The nanobody covered a mostly helical face of a putative pterin-4-alpha-carbinolamine dehydratase, where lysines and acidic side chains surround small hydrophobic patches. All structures were computed, and every gain or loss of binding was likewise calculated rather than measured.

Target sequence: MATQTPEPQSPETLTKKKCEPCEGGVDPYTREQSEAQLKNLPGWKLTDDGQRIRKQWTVKDFMAGMDFFNKCAEVAEADGHHPDLHIEGYRNASVELWTHAIGGLSENDFILAAKIDQLPIETKE

Starting nanobody: QVQLQESGGGLVQAGGSLRLSCAVSGITSPILLTYWYRQAPGKQRELVAIILLDGSTNYADSAKGRFTISRDNTKNTVYLQMDNLKPEDTAVYYCNALADGAEYWGQGTQVTVSS

The predicted pose of the binder on its target:
């Protein structure tokens, strides 16, 4: 039997969407659905457990990372969906996304990833 | 060449209203975020309001209930409606846009609220 995989959304489509509250009415993305969507989100990678997506940058300096994360915070507050933000080793900035209410990935995580990709960031390379 | 042009500033009596516009030209990508900032003499620039491409908004506490940010995607223009203006709202107002990994600023428009 052939199975239909939901069509992955473009970054343009994702950035136009509002994050919706995700409380018990939505199944998490499967690994297959997540991998398909990630083809449109370069640099975002699925964690080994399939429950989170993560992207990282080597920023120019610590303040470049902080400036970038302040912009991430502004998007997150406006959308009502919040990432995990990490700066490690001075210049290794990373963003991790997941939906706590469902213990996995929702459309909101991919929406926010696409929006974060449009934010300016000063990188080392 | 992306350019942001603010307009709509001026002198207004306390309690009055102004509508600021930020027109964006020269851009081929959708604008993810547009901000209004303001800077009064001798003070740091402060955030006033944010609007996202999806229409989501957020406001500084000083603006809530009095200011409304909106956008017209057909004109590539963002507005700040300022009602019940107070002398402490006197500042240069700047628009700032984030798109395609870059940040763009306008030159600012003066708002002066007389008591």
């Amino acid at each position: 039997m052939a199975t239909q995989t939901p069509e992955p959304q473009s970054p343009e489509t994702l950035t136009k969407k509002k994050c919706e509250p995700c409380e018990g009415g939505v199944d998490p993305y499967t690994r297959e659905q997540s991998e398909a969507q990630l083809k449109n989100l370069p640099g975002w990678k699925l964690t080994d457990d399939g429950q989170r997506i993560r992207k990282q940058w080597t920023v120019k300096d610590f303040m470049a990372g902080m400036d970038f994360f302040n912009k991430c915070a502004e998007v997150a507050e406006a959308d009502g969906h919040h990432p995990d933000l990490h700066i490690e080793g001075y210049r290794n900035a990373s963003v991790e996304l997941w939906t706590h209410a469902i213990g996995g990935l929702s459309e909101n995580d991919f929406i926010l990833a696409a929006k974060i990709d449009q934010l300016p960031i000063e990188t080392k390379e | 060449q992306v350019q942001l042009q603010e307009s709509g500033g001026g002198l207004v009596q306390a309690g009055g209203s102004l509508r600021l516009s930020c027109a964006v030209s020269g851009i081929t990508s959708p604008i993810l975020l547009t901000y209004w900032y303001r800077q009064a003499p001798g003070k740091q620039r402060e955030l006033v309001a944010i609007i996202l491409l999806d229409g989501s908004t957020n406001y500084a506490d000083s603006a809530k209930g009095r200011f409304t940010i909106s956008r017209d995607n057909t004109k590539n223009t963002v507005y700040l409606q300022m009602d019940n203006l107070k002398p402490e709202d006197t500042a240069v107002y700047y628009c700032n846009a984030l798109a395609d990994g870059a940040e763009y600023w306008g030159q600012g428009t003066q708002v002066t609220v007389s008591s």

Numbering is sequential along each chain, without an antibody scheme. Every substitution was made in the nanobody, on the best design so far, called the template.

## Mutant 1

Pro30Ser + Leu52Ala + Glu103Asp changed all three CDRs. Pro30 had no steady contact, Leu52 lay against the target's Val75 and Ala78, and Glu103 grazed its Lys71 and Pro120. Predicted affinity declined steeply, and no reliable pose emerged. Losing the leucine's hydrophobic bulk was a plausible cause, though not an isolated one.

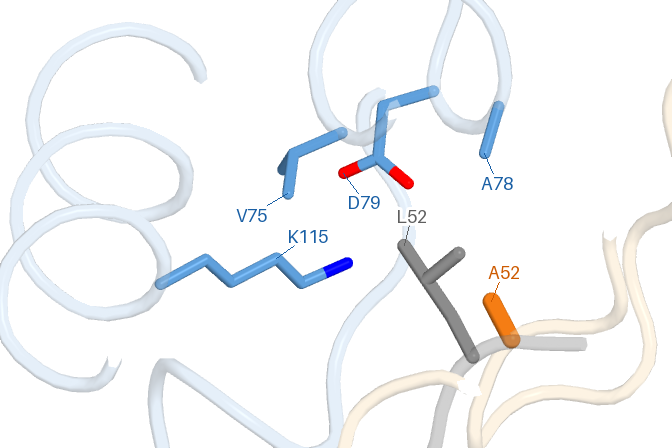
Leu52Ala beside Val75, Ala78, Asp79 and Lys115, with the old side chain gray, the new one orange and target residues blue. Here and below, any dashes link polar atoms that lie close in one sampled model; the text follows the consensus of the predictions, so the two can differ.

## Mutant 2

Leu52Met altered only the CDR2 residue covering the target's Val75 and Ala78. It rendered the binder less sticky in the model and left its placement uncertain. Methionine is also hydrophobic, so the patch probably needed leucine's particular shape.

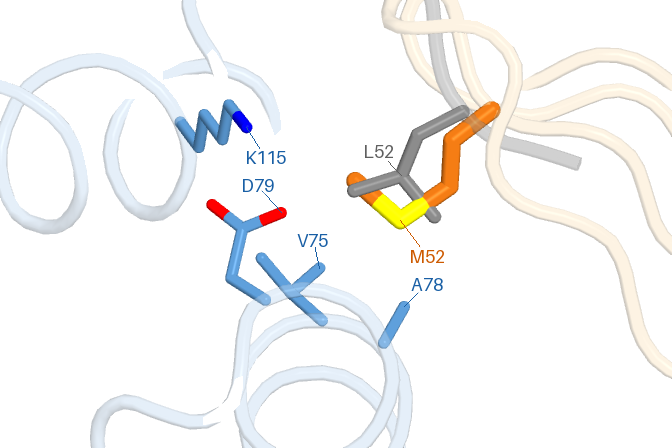
Leu52Met beside the target's Val75, Ala78, Asp79 and Lys115.

## Mutant 3

Ser56Asn replaced a CDR2 serine that touched the target's Ala78 and hydrogen-bonded to Asp79. The prediction: essentially no change in binding, so the template stayed. Asparagine kept both interactions and reached the target's Lys18, while the binder's Asp54 lost touch with Lys16, apparently an even trade.

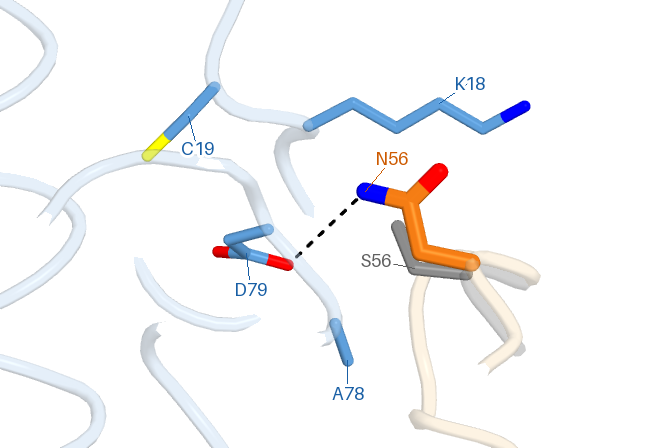
Ser56Asn with the target's Lys18, Ala78 and Asp79.

## Mutant 4

Gly55Phe + Ser56Pro + Leu98Phe replaced a glycine brushing the target's Lys18, the serine bonded to Asp79, and a CDR3 leucine resting on Lys71 and Pro120. Computed against the template, the outcome was strongly negative, with no convincing complex. Phenylalanine and proline may have strained the CDR2 turn, or Phe98 may have been too bulky.

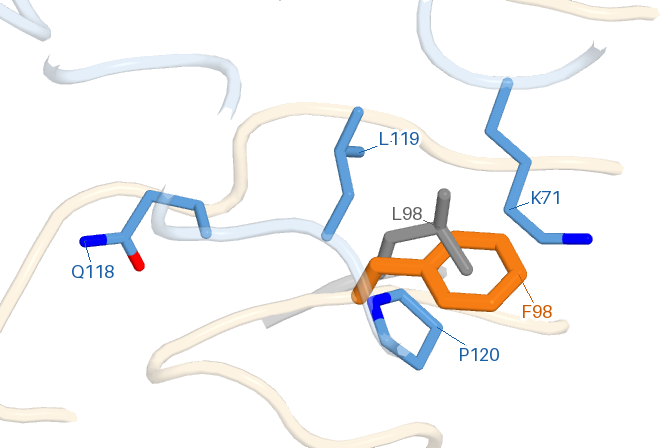
Leu98Phe among the target's Lys71, Gln118, Leu119 and Pro120.

## Mutant 5

Gly101Arg added a side chain where CDR3 made a backbone-to-backbone hydrogen bond with the target's Gln118. The binder bearing it was predicted to outperform the template, and replaced it. Arginine kept that bond, lay along Gln118 and Leu119, and hydrogen-bonded to the backbone of Asp117. These additions evidently outweighed its proximity to the target's positively charged Lys55.

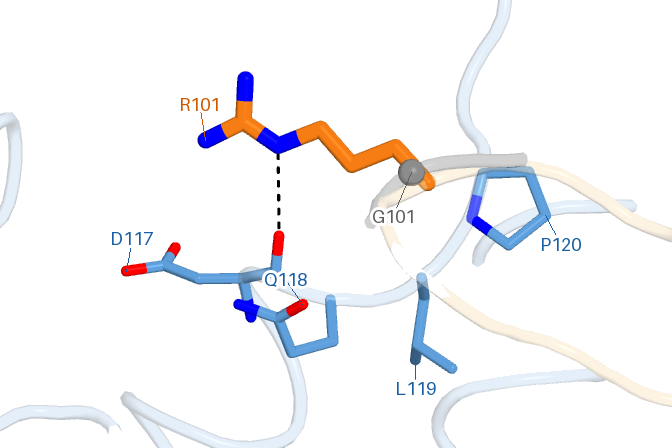
Gly101Arg beside the target's Asp117, Gln118, Leu119 and Pro120.

## Mutant 6

Leu33Ser + Arg101Gly + Glu103Leu replaced a CDR1 leucine touching the target's Val75, the new arginine, and a glutamate now salt-bridged to Lys71. Predicted affinity went down sharply, and the pose became unreliable. Glycine had supported a complex in the starting design, so losing the hydrophobic contact or the salt bridge probably contributed.

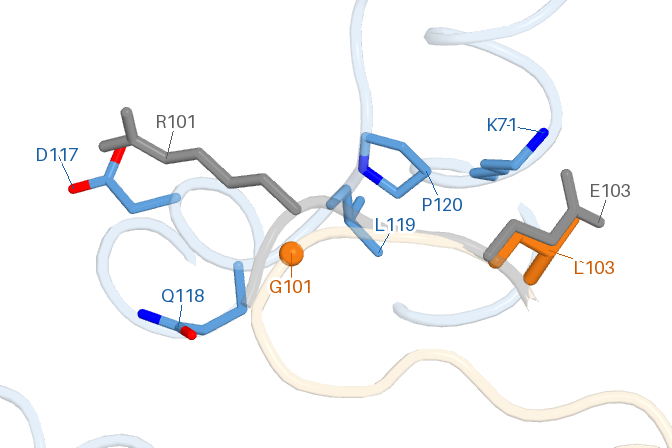
Arg101Gly + Glu103Leu laid onto the template's pose, near the target's Lys71, Asp117 and Gln118.

## Mutant 7

Leu32Ile moved the branch point of a CDR1 side chain nestled against the target's Lys115, Gln118 and Leu119. For this variant, modelled affinity declined. Isoleucine retained only Gln118, although the binder's Asn58 picked up Ala78. Branching nearer the backbone seemed to fill this hollow less well.

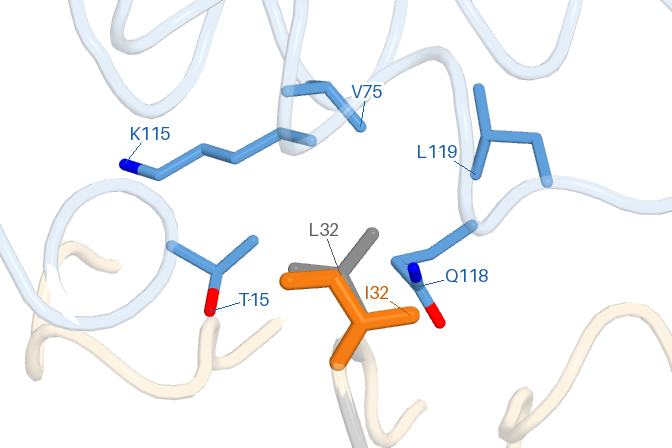
Leu32Ile facing the target's Lys115, Gln118 and Leu119.

## Mutant 8

Leu33Glu + Tyr35Leu changed the leucine on the target's Val75 and a tyrosine that both leaned on and hydrogen-bonded to Glu74. The pair made the binder far less sticky in the calculation, with no dependable pose. A carboxylate beside a valine and a glutamate would be unwelcome, and leucine cannot replace tyrosine's hydroxyl, so either could have been responsible.

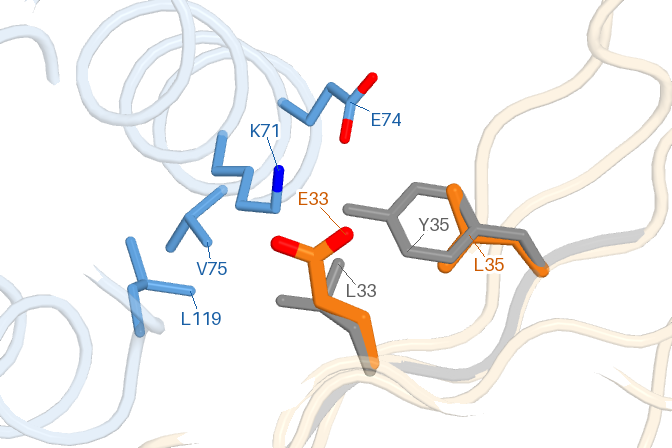
Leu33Glu + Tyr35Leu laid onto the template's pose, near the target's Glu74 and Val75.

## Mutant 9

Leu32Ile + Arg101Tyr altered two residues that shared the target's Gln118 and Leu119. The prediction: a much worse binder, without a well-defined placement. The loss exceeded that of Leu32Ile alone, suggesting that a rigid ring could not stand in for arginine's flexible reach toward the Asp117 backbone.

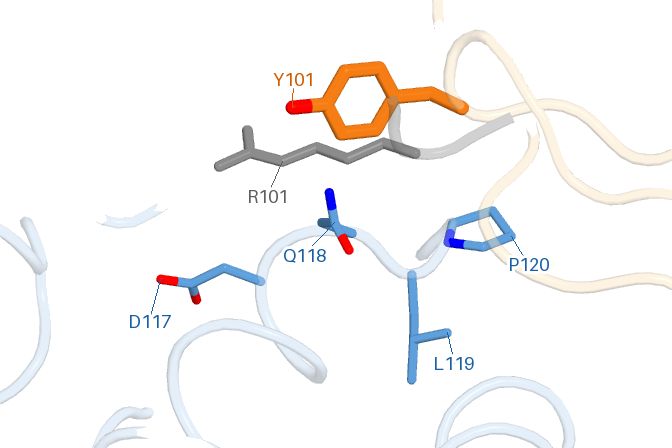
Arg101Tyr beside the target's Asp117, Gln118 and Leu119.

## Mutant 10

Asp54Ser changed a CDR2 aspartate that touched the target's Lys17 and Lys18 and salt-bridged to Lys115, but also sat near Asp79. The computed outcome was positive for binding, and this became the template. Serine hydrogen-bonded to Lys115 and contacted Lys16, Lys17 and Lys18, while the binder's Leu52 gained Lys115 and its Asn58 gained Ala78. Relieving repulsion from Asp79 was probably worth more than the salt bridge.

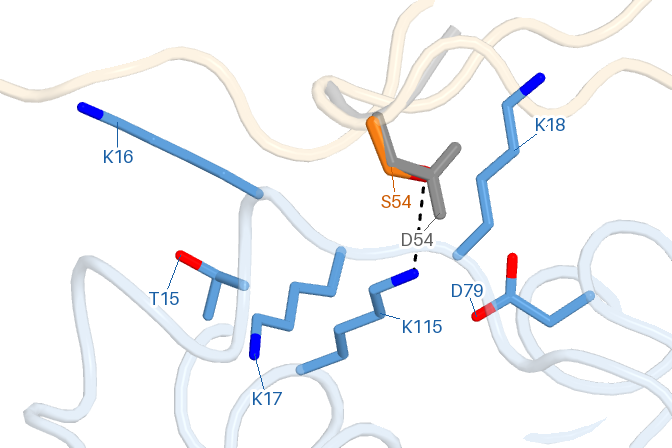
Asp54Ser among the target's Lys16, Lys17, Lys18, Asp79 and Lys115.

## Mutant 11

Asn58Ala shortened a CDR2 residue resting on the target's Ala78. The binder bearing it underperformed the template in the prediction. Alanine still touched Ala78, so the contacts did not explain the loss.

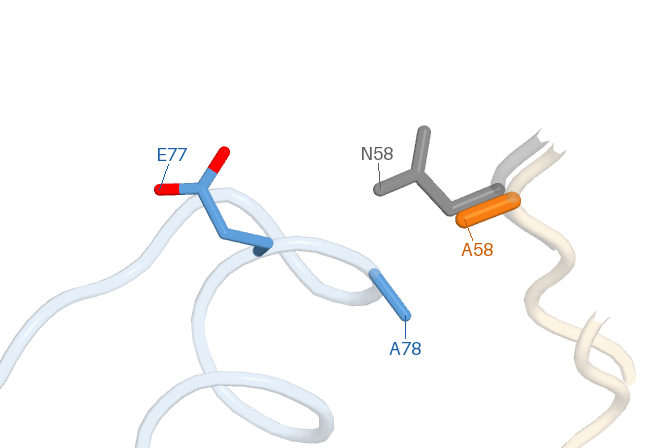
Asn58Ala beside the target's Glu77 and Ala78.

## Mutant 12

Ser56Gly + Leu98Val trimmed the serine on the target's Ala78 and Asp79 and the leucine on Lys71 and Pro120. Predicted affinity went up, and both were carried forward. Gly56 made only glancing contact, and Val98 shifted to the target's Leu119. The binder's Leu52 traded Lys115 for Val75 and Asp79, and Asp100 gained a backbone hydrogen bond to Gln118. Smaller side chains may have let the loops settle, though neither substitution was tested alone.

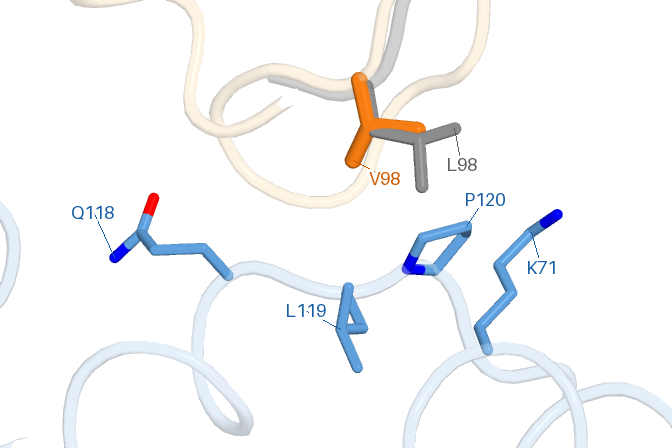
Leu98Val among the target's Lys71, Gln118, Leu119 and Pro120.

## Mutant 13

Pro30Asp + Leu53Phe + Ala102Lys changed a CDR2 leucine touching the target's Lys16 and two residues without steady contacts. For this variant, computed affinity improved, making it the template. Asp30 formed a salt bridge with Lys16, Phe53 lay against the same lysine, and the binder's framework Leu47 reached Glu74. Lys102 found no lasting partner. Engaging both the charge and the hydrocarbon stem of Lys16 was a likely explanation, but the credit could not be divided.

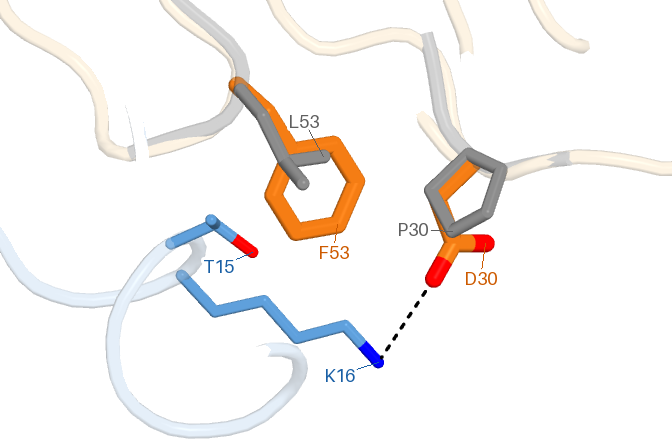
Leu53Phe + Pro30Asp beside the target's Thr15 and Lys16.

## Mutant 14

Leu32Asp + Tyr35His replaced the leucine on the target's Lys115 and Gln118 and the tyrosine on Glu74. Together they left the binder less sticky in the model. Asp32 touched only Gln118, forming no salt bridge with Lys115. His35 kept the hydrogen bond to Glu74, but neither it nor the binder's Leu47 packed there. Both sites appeared to need nonpolar contact.

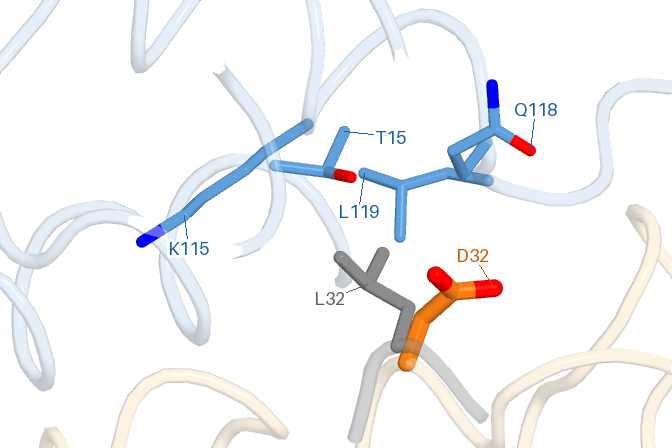
Leu32Asp facing the target's Lys115, Gln118 and Leu119.

## Mutant 15

Leu52Ile + Asn58Asp + Glu103Tyr changed the leucine spanning the target's Val75, Ala78 and Asp79, the asparagine on Ala78, and the glutamate paired with Lys71. The prediction: a far worse binder, with no trustworthy pose. Altered packing, a new negative charge near an acidic helix and the lost salt bridge could each have contributed.

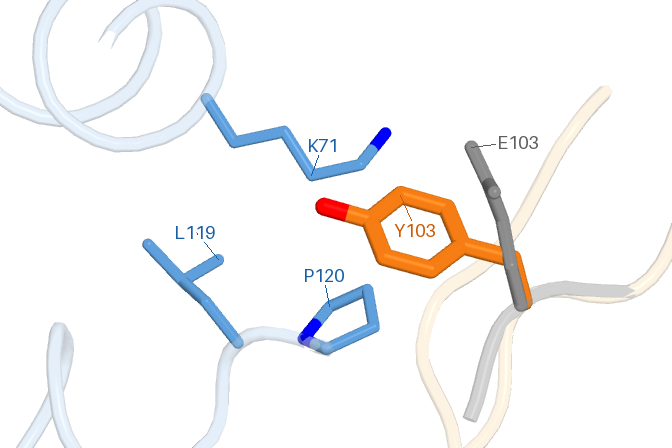
Glu103Tyr laid onto the template's pose, near the target's Lys71, Leu119 and Pro120.

## Mutant 16

Asp100Tyr replaced a CDR3 aspartate that only skimmed the target's Gln118. Computed against the template, the outcome was strongly negative. Tyrosine made equally little contact, so the interface offered no explanation; the aspartate may have helped shape the loop.

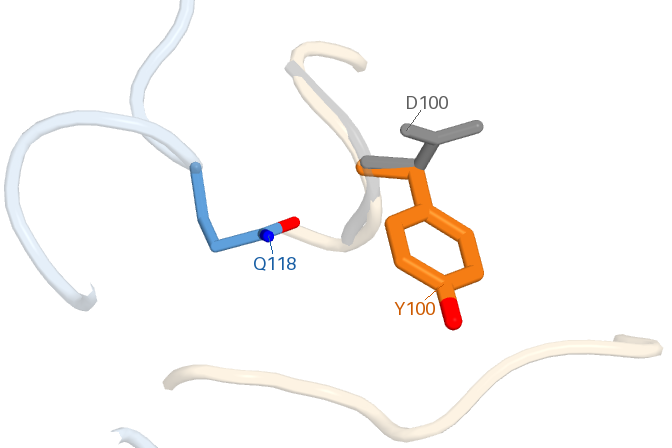
Asp100Tyr beside the target's Gln118.

## Mutant 17

Leu32Ala + Gly56Asn shrank the leucine on the target's Lys115 and Gln118 and enlarged a glycine grazing Ala78. The binder bearing both was predicted to underperform the template. Asn56 touched Lys18 and hydrogen-bonded to Asp79 and the Ala78 backbone, but Ala32 lost Lys115. The binder's Asp30, Leu52 and Ser54 also lost their respective contacts with Lys16, Asp79 and Lys18, while Val98 gained Pro120. Earlier results made position 32 the likelier cause, although asparagine may have displaced its neighbours.

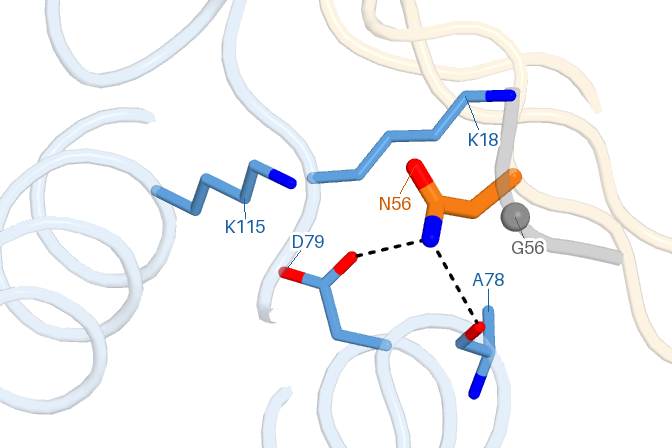
Gly56Asn among the target's Lys18, Ala78, Asp79 and Lys115.

## What the target wants

The best design was mutant 13, carrying Pro30Asp + Leu53Phe + Asp54Ser + Ser56Gly + Leu98Val + Gly101Arg + Ala102Lys. It was predicted to bind far better than the starting nanobody, with a confidently modelled interface.

Final sequence: QVQLQESGGGLVQAGGSLRLSCAVSGITSDILLTYWYRQAPGKQRELVAIILFSGGTNYADSAKGRFTISRDNTKNTVYLQMDNLKPEDTAVYYCNAVADRKEYWGQGTQVTVSS

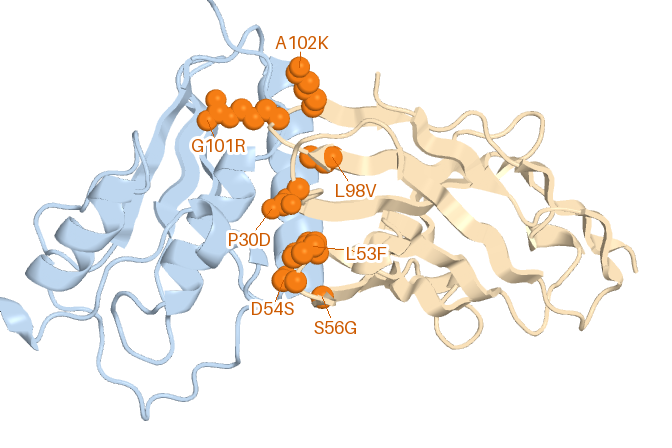
The final complex, with the target pale blue, the binder pale orange and side chains that differ from the start as orange spheres.

The predictions favored two leucines in the binder: Leu32 against the target's Lys115 and Gln118, and Leu52 over Val75 and Ala78. Even conservative replacements fared worse. They also favored a small, neutral hydrogen-bonding residue at binder position 54, between Lys115 and Asp79, and arginine at 101, reaching along the target's Asp117 to Leu119.

With support only from combined substitutions, the models favored the binder's Tyr35 on Glu74, Glu103 opposite Lys71, Asp30 and Phe53 around Lys16, and small residues at 56 and 98. They argued against reshaping either leucine, placing an acid at 54 beside the target's Asp79, shortening Asn58 or putting tyrosine in place of Asp100, little as that aspartate touched the target.